# Reviewing a nanobody interface against Gph2

The target is the bacterial protein Gph2, or one domain of it: MRTLFLDLDGTLTDPAPGIAACFVHAAHVLGHGSIGLAEVRRFIGPPLREAFAEILATRDSVRIEEAVRVYRERFGTLGLFENSVYPGVPEALAQLRQAGHGLCLVTSKAAVYAERIIDHFGLRSHVPRVYGAELSGERSTKAELIAHALERESLTPADACMIGDREHDVLGAKAHGLVAIGVTWGYGSRAELETAGADRIVDTLEELVLAVRALRETRGRAAR

The starting binder is a 125-residue nanobody: QVQLVESGGGSVQAGGSLRLSCAASGTTYNIYNMGWFRQAPGKEREGVAALNPVSGRTYYADSVKGRFTVSLDNAKNTVYLQMNSLKPEDTALYYCAASETPVGGGFSPRDANYWGQGTQVTVSA

Folding the sequences together gives this model.
Amino acid sequence: MRTLFLDLDGTLTDPAPGIAACFVHAAHVLGHGSIGLAEVRRFIGPPLREAFAEILATRDSVRIEEAVRVYRERFGTLGLFENSVYPGVPEALAQLRQAGHGLCLVTSKAAVYAERIIDHFGLRSHVPRVYGAELSGERSTKAELIAHALERESLTPADACMIGDREHDVLGAKAHGLVAIGVTWGYGSRAELETAGADRIVDTLEELVLAVRALRETRGRAAR
Amino acid sequence: QVQLVESGGGSVQAGGSLRLSCAASGTTYNIYNMGWFRQAPGKEREGVAALNPVSGRTYYADSVKGRFTVSLDNAKNTVYLQMNSLKPEDTALYYCAASETPVGGGFSPRDANYWGQGTQVTVSA
């Protein structure tokens, strides 16, 4: 595994304050009523339009696009920075780079916002390439994003590993035959990562670095 | 717009337990952080424990880790502080605080928009 595909939300950064504030903002502006902050938790990771379809209980694309627009008015100015880097992330990324791994961001978040978040937190030197959704909503599933990253990086599935905190990170990886490492410090449960078929599940960034090393050695021996 | 009312303070011997409650009322839909602070006589106010309602992440001062547990009942808009294995050093006025400003990471006094009146905890040797 030469290249690591990293999720952003719930893996490198904790976006919950900003995401929650923007859902509350959108609900208030649209007259939908209150969204419980605990309810927001399950919408951290999935594509934004899917979240609003469920929240608003609608398939009306006009209503969903309005909600997305209102959400983004706050997100593009305030929400994307109401965020934090998980402790130890920069050090772990540096260790993975020093071990010779390429690092790419592969996120359902719109690429333009993910780029700004990476720059804001000084993570760009570790993770120079970002593969995120289009603002239009195109290429927003993890499987689509992984396919796109493999093509742009000229990688086979055997050359890459997906690292994320939610079941769709694992399912997207397995749809392409990637090794998948689930992390437990984000928004997914250990159970959902297990059910999705993660090859490894780790509880700390130190364990992540060790797991990547172990899987590389195993695959290197098998490939001989 | 938000009122915080603490309860559950009192006197207890070392090794005992108390449970503090902080009920939030008013316009609470945009409260993004809640936490507990304490101030002993002649000392600065210090953070004890905090909780982010969305992430579920909790933060504890080193002096209370393993002894105190913060939790939230969303239905009642109430945050609790379960204090076990109490020591005389835990004697202080305990304040609940809340923030309308979404902040990343921990919760500091500078982030607080609302404060409760405080509830006294006294731990005798």
């Amino acid at each position: 595994m030469r290249t690591l595909f990293l999720d952003l939300d719930g893996t490198l950064t904790d976006p919950a304050p900003g995401i929650a504030a923007c859902f509350v903002h959108a609900a208030h502006v649209l007259g939908h009523g209150s969204i419980g902050l605990a309810e927001v938790r399950r919408f951290i990771g999935p594509p934004l339009r899917e979240a609003f379809a469920e929240i608003l209980a609608t398939r009306d694309s006009v209503r969903i696009e309005e909600a997305v627009r209102v959400y983004r008015e706050r997100f593009g100015t305030l929400g994307l920075f109401e965020n934090s880097v998980y402790p130890g992330v920069p050090e772990a990324l540096a260790q993975l780079r020093q071990a010779g791994h390429g690092l790419c961001l592969v996120t359902s978040k719109a690429a333009v916002y993910a780029e700004r978040i990476i720059d804001h937190f000084g993570l760009r030197s570790h993770v120079p390439r970002v593969y995120g959704a289009e603002l239009s909503g195109e290429r927003s599933t993890k499987a689509e994003l992984i396919a796109h990253a493999l093509e742009r990086e000229s990688l086979t599935p055997a050359d890459a590993c997906m690292i994320g905190d939610r079941e769709h990170d694992v399912l997207g990886a397995k749809a392409h035959g990637l090794v998948a490492i689930g992390v437990t410090w984000g928004y997914g449960s250990r159970a959902e990562l297990e059910t999705a078929g993660a090859d490894r599940i780790v509880d700390t960034l130190e364990e992540l670095v060790l797991a990547v090393r172990a899987l590389r050695e195993t695959r290197g021996r098998a490939a001989r | 717009q938000v009122q915080l009312v603490e309860s559950g303070g009192g006197s207890v011997q070392a090794g005992g337990s108390l449970r503090l409650s902080c009920a939030a009322s008013g316009t609470t839909y945009n409260i993004y952080n809640m936490g507990w602070f304490r101030q002993a006589p002649g000392k600065e106010r210090e953070g004890v424990a905090a909780l982010n309602p969305v992430s579920g992440r909790t933060y504890y001062a080193d002096s209370v880790k393993g002894r105190f547990t913060v939790s939230l009942d969303n239905a009642k808009n109430t945050v609790y502080l379960q204090m076990n294995s109490l020591k005389p050093e835990d004697t202080a006025l305990y304040y609940c605080a809340a923030s309308e400003t979404p902040v990343g990471g921990g919760f500091s006094p500078r982030d607080a928009n609302y404060w409760g009146q405080g509830t006294q905890v006294t731990v005798s040797a």

The site is largely helical. Target A16, P17, A20, A21, V24 and L37 form a nonpolar patch, bordered by polar and charged residues such as D14, R41 and E82. Numbering runs sequentially along each chain rather than following an antibody scheme.

All three nanobody loops take part at the start. In CDR1, Y29 rests on target V24, and Y32 covers target A20, A21 and L37. In CDR2, P53 and V54 meet target L37, V54 and S55 make backbone hydrogen bonds to target R41, and R57 forms a salt bridge with target D14. In CDR3, P102 lies against target P17, A21 and E82.

All structures and effects described here are computed, not measured, with each predicted complex judged at its interface. Each variant changes the current lead, initially the starting nanobody, and is compared with it.

## Variant 1: Y32R and P53M

Together, Y32R and P53M are predicted to diminish binding. Binder Y32 covers target A20, A21 and L37, and P53 also touches L37, but the variant has no dependable placement on the target. Putting a charge on this nonpolar patch is a plausible cost, although the two changes cannot be judged separately.

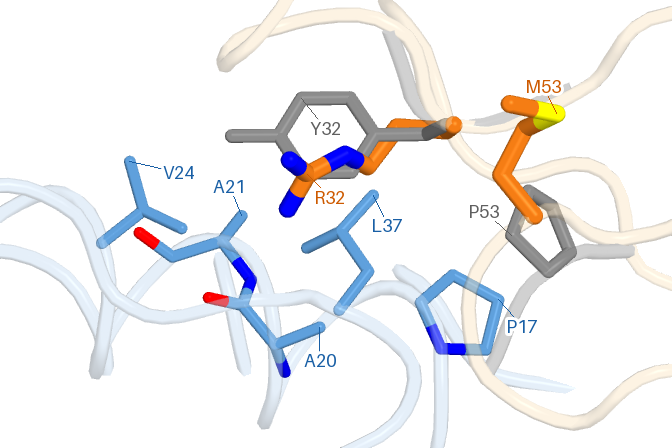
Y32R and P53M are laid onto the earlier pose near target A20, A21 and L37, with old side chains gray, new ones orange and target residues blue. Each close-up shows one of several predicted models, with close polar atoms joined by dashes; only those that persist from model to model count as bonds in the text.

## Variant 2: Y29Q and P102Q

The predicted effect of Y29Q with P102Q is negative. The pair replaces the binder's ring against target V24 and its proline against target P17, A21 and E82, and the pose becomes uncertain. Flexible, polar glutamines may suit these mostly nonpolar contacts poorly, but either change could be responsible.

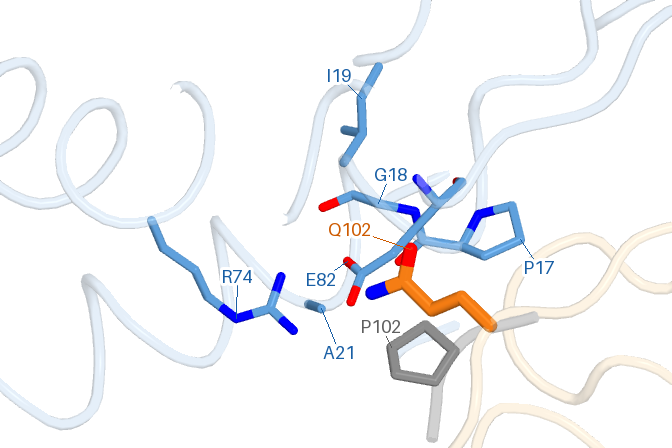
P102Q is overlaid on the earlier pose beside target P17, A21 and E82.

## Variant 3: P102V

P102V is inferior by the score. Valine keeps this CDR3 position small and nonpolar, yet the model cannot place the binder reliably. Proline's fit against target P17 and A21, or its restraint on the loop backbone, may matter more than hydrophobicity alone.

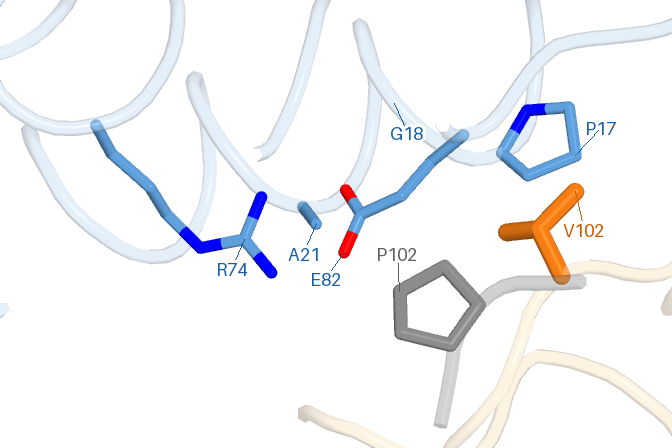
P102V is superimposed on the earlier pose near target P17, A21 and E82.

## Variant 4: N52H

N52H is predicted to be deleterious. In CDR2, N52 only grazes target P17, and with histidine there no trustworthy complex emerges. So marginal an original contact does little to explain the result. The current lead remains the starting nanobody.

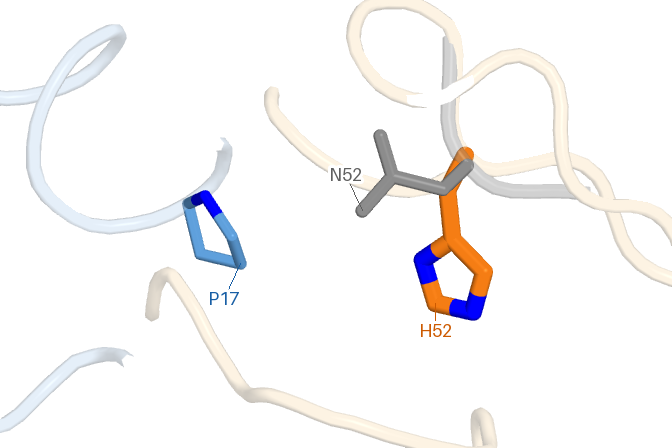
The binder change N52H is shown beside target P17.

## Variant 5: P102W

P102W is predicted to weaken binding. Tryptophan offers far more surface to target P17, A21 and E82 than proline does, but the binder's position becomes unclear. The indole may be too bulky and, like valine, it gives up proline's backbone constraint.

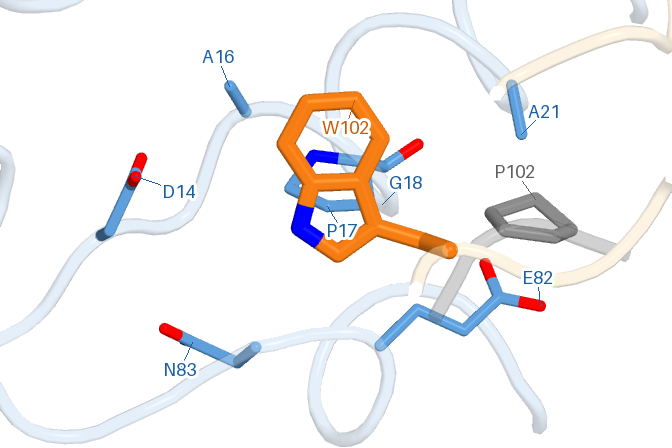
P102W is laid onto the earlier pose among target P17, A21 and E82.

## Variant 6: P53R

P53R is predicted to boost binding, and it becomes the current lead. Both proline and arginine lie against target L37, and arginine shows no new salt bridge, so the contacts leave the gain unexplained. Its long aliphatic stem could cover the leucine while the charged tip stays in water. Removing proline may also let CDR2 settle differently.

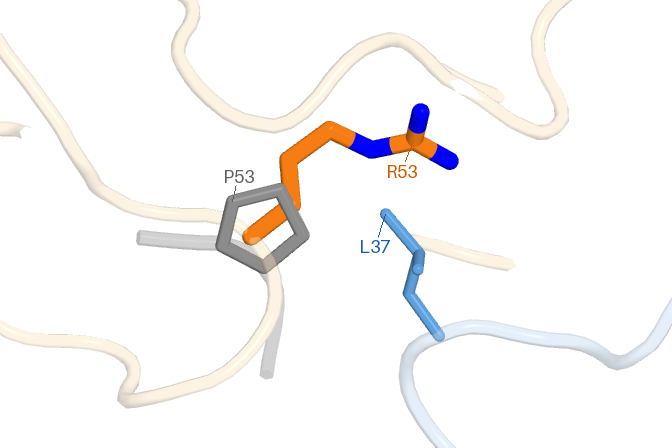
The binder change P53R is shown next to target L37.

## Variant 7: V54I

V54I has a strongly negative predicted effect. In the current lead, binder V54 nestles among target A16, A20 and L37 and makes a backbone hydrogen bond to target R41. Isoleucine adds just one methylene, yet no reliable pose remains. This suggests a tight space where extra bulk could displace the backbone and its hydrogen bond.

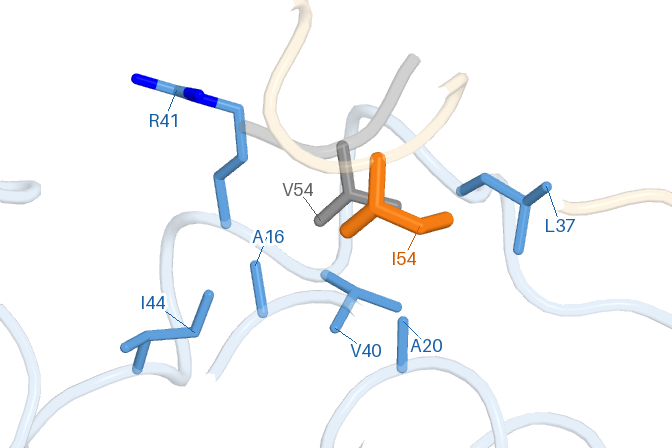
V54I is shown amid target A16, A20, L37, V40 and R41.

## Variant 8: Y32W and N52G

Combining Y32W and N52G is predicted to be deleterious. One change enlarges the binder's ring over target A20, A21 and L37, while the other removes the side chain that brushes target P17. The resulting arrangement is uncertain. Crowding by tryptophan and loosening of CDR2 by glycine are both possible causes.

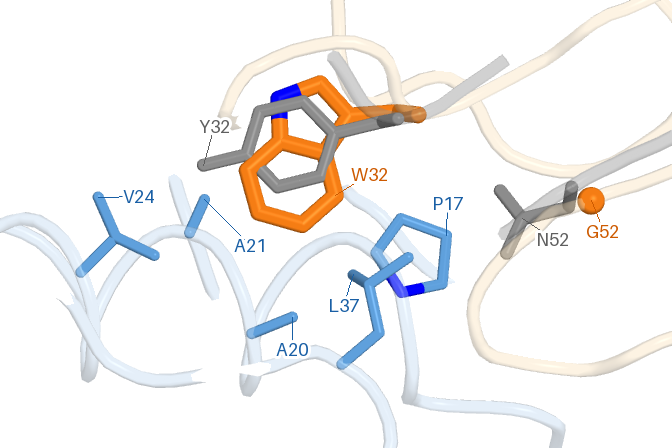
Y32W and N52G appear with target P17, A20, A21 and L37.

## Variant 9: I31S and S55F

The variant with I31S and S55F is far inferior by the score, and it lacks a credible pose. Binder I31 makes only glancing contact with target L37, whereas S55 touches target Y187 and has a backbone hydrogen bond to target R41. Phenylalanine might crowd that spot, though losing the isoleucine could also matter.

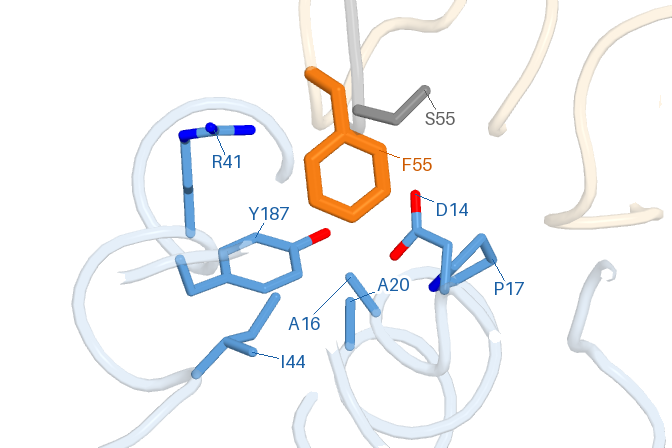
S55F is shown near target D14, R41 and Y187.

## Variant 10: Y29K

Y29K is predicted to diminish binding sharply. The CDR1 tyrosine lies against target V24 and S34, and with lysine the model no longer settles on a placement. A flexible, charged chain probably cannot replace the broad face that the ring presents to the valine.

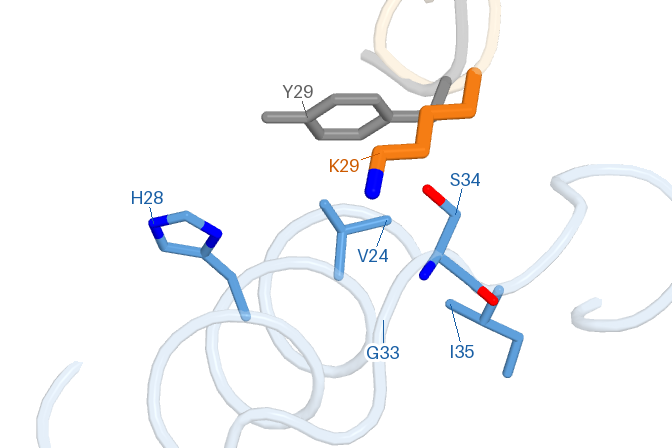
Y29K is overlaid on the earlier pose near target V24, H28 and S34.

## Variant 11: N52H with R53 in place

N52H, now made alongside R53, is predicted to be highly beneficial and becomes the current lead. Where asparagine only skims target P17, histidine packs against it, a suitable pairing of a flat ring with a proline. Binder S55 loses its contact with target Y187, yet the overall effect is favorable.

The same change is unfavorable in variant 4, which differs only in having proline at binder position 53. The neighboring residue may determine whether CDR2 can bring the histidine onto the target.

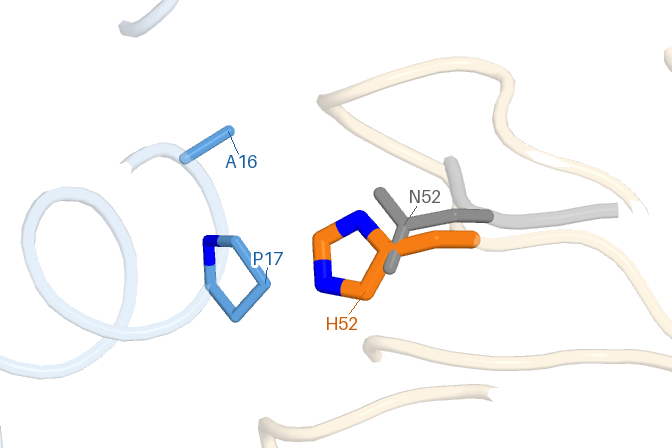
N52H is shown beside target A16 and P17.

## Variant 12: Y32I

The predicted effect of Y32I is strongly negative. In the current lead, binder Y32 spans target A20, A21, V24 and L37, whereas the isoleucine variant cannot be placed with confidence. A shorter, branched side chain probably cannot cover all four residues, despite being nonpolar.

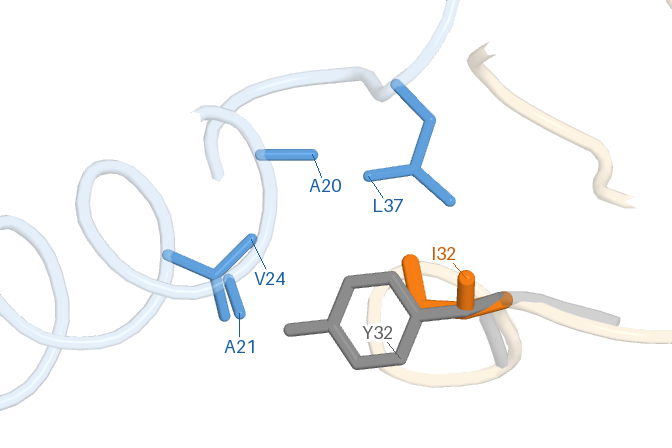
Y32I is superimposed on the earlier pose against target A20, A21, V24 and L37.

## Variant 13: R53Q

R53Q is inferior by the score. The complex holds, but arginine's close contact with target L37 dwindles to a light touch with glutamine. That fits the idea that the longer aliphatic stem is useful, although the loss of charge could contribute too.

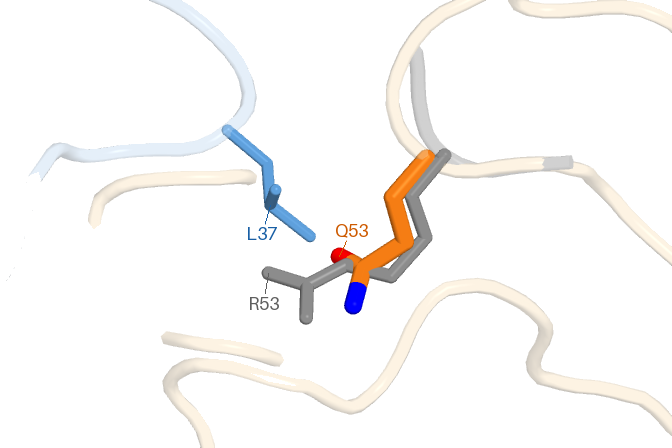
The binder change R53Q appears beside target L37.

## Variant 14: Y32K

Y32K is predicted to be severely deleterious. It trades the binder's ring over target A20, A21, V24 and L37 for a narrow, charged chain, and the pose becomes doubtful. These target side chains offer nothing to compensate a buried charge, which likely adds to the cost of losing the ring.

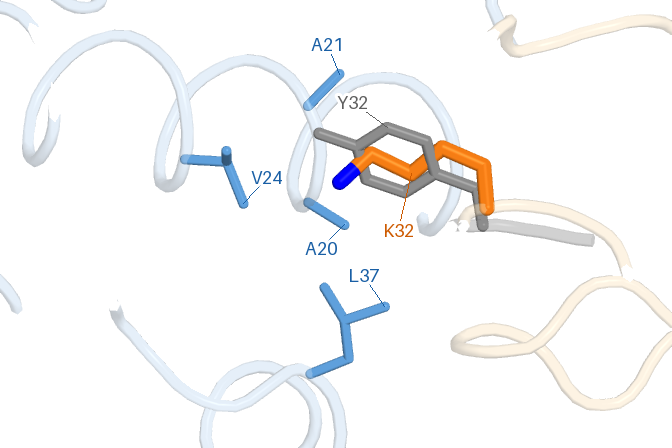
Y32K is laid onto the earlier pose over target A20, A21, V24 and L37.

## Variant 15: Y32F and G56L

Y32F with G56L is predicted to boost binding, and both changes pass into the current lead. Binder F32 keeps tyrosine's contacts with target A20, A21, V24 and L37, suggesting that the hydroxyl is dispensable. In CDR2, G56 has no consistent target contact, while L56 leans on target R41, perhaps along its aliphatic portion. Binder P102 loses contact with target P17. Neither change is tested alone, so the gain belongs to the pair.

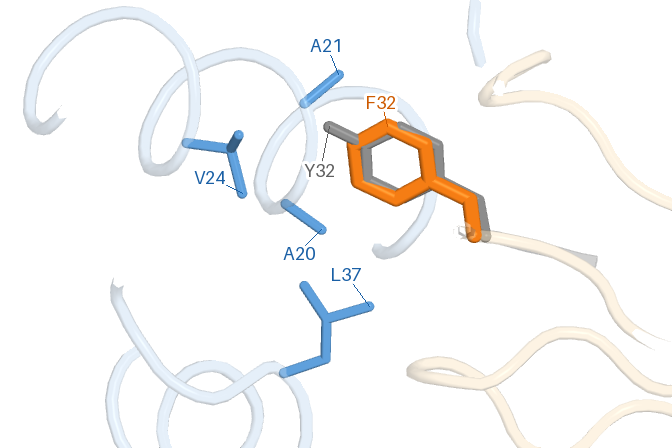
Y32F is shown against target A20, A21, V24 and L37.

## Variant 16: R53V

R53V is far inferior by the score. Valine still contacts target L37, as arginine does, so the contacts do not account for so large a drop. Given the glutamine result, arginine's length or charge may be what counts, and simply touching the leucine appears insufficient.

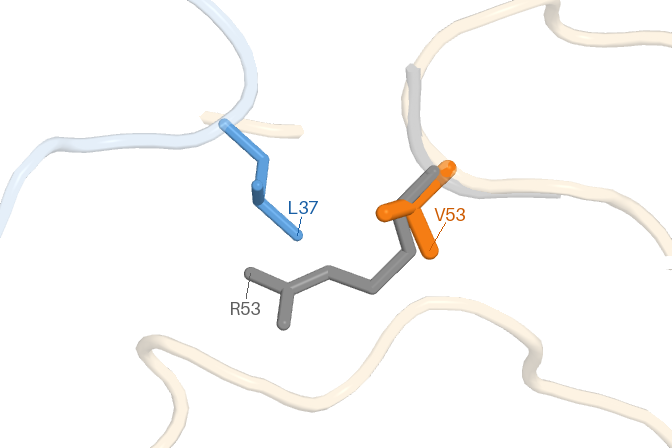
The binder change R53V is shown with target L37.

## Variant 17: Y29H and R53F

Y29H and R53F together are predicted to diminish binding greatly, leaving no dependable pose. Histidine offers a smaller, more polar ring where tyrosine meets target V24 and S34. Phenylalanine puts a rigid, neutral ring where arginine meets target L37. Both positions are sensitive to single changes, so neither can be singled out.

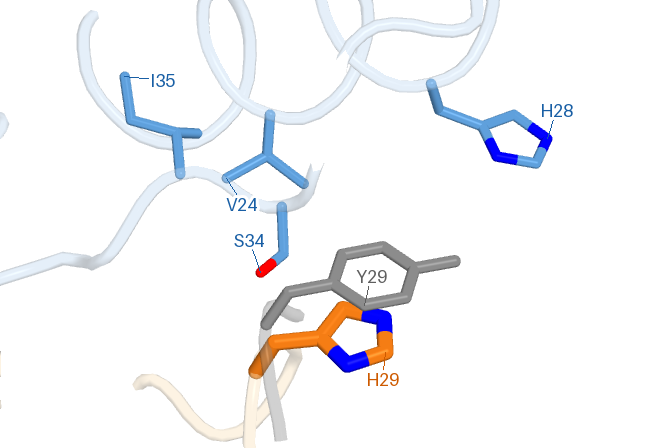
Y29H is shown near target V24, H28 and S34.

## The resulting design

The best design is variant 15, which carries Y32F, N52H, P53R and G56L. It is far superior to the starting nanobody by the score, and its interface is predicted with confidence.

Its sequence is: QVQLVESGGGSVQAGGSLRLSCAASGTTYNIFNMGWFRQAPGKEREGVAALHRVSLRTYYADSVKGRFTVSLDNAKNTVYLQMNSLKPEDTALYYCAASETPVGGGFSPRDANYWGQGTQVTVSA

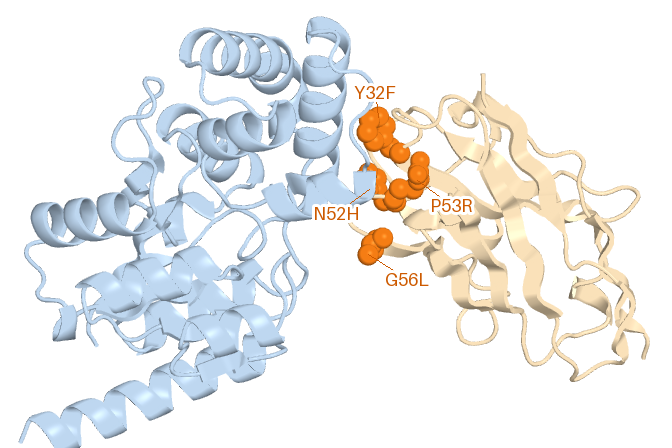
The final complex shows the target in pale blue, the binder in pale orange and side chains that differ from the start as orange spheres.

## What the predictions favor against Gph2

The predictions favor close coverage of the target's nonpolar helical patch. Binder position 32 suits phenylalanine or tyrosine across target A20, A21, V24 and L37, while isoleucine and lysine fare very poorly. Tyrosine at binder position 29 extends that coverage to target V24 and S34, and lysine is best avoided there too.

CDR2 supplies much of the remaining interface. Valine at position 54 fits among target A16, A20, L37 and V40 and keeps its backbone hydrogen bond to target R41, and even isoleucine is disfavored. At position 53, arginine against target L37 is preferred to proline, glutamine or valine. Histidine at position 52 covers target P17, but it helps with R53 and hurts with P53, so those positions are best chosen together. Leucine at position 56 adds contact with target R41, with its benefit seen only alongside F32.

In CDR3, the predictions favor keeping P102 against target A21 and E82 over valine or tryptophan. Binder V103 on target E82 and framework N74 on target A38 complete the interface, though neither is varied. Overall, the modelled site favors side chains matched in shape, and it disfavors charges in place of the CDR1 rings and added bulk at binder positions 54 and 102.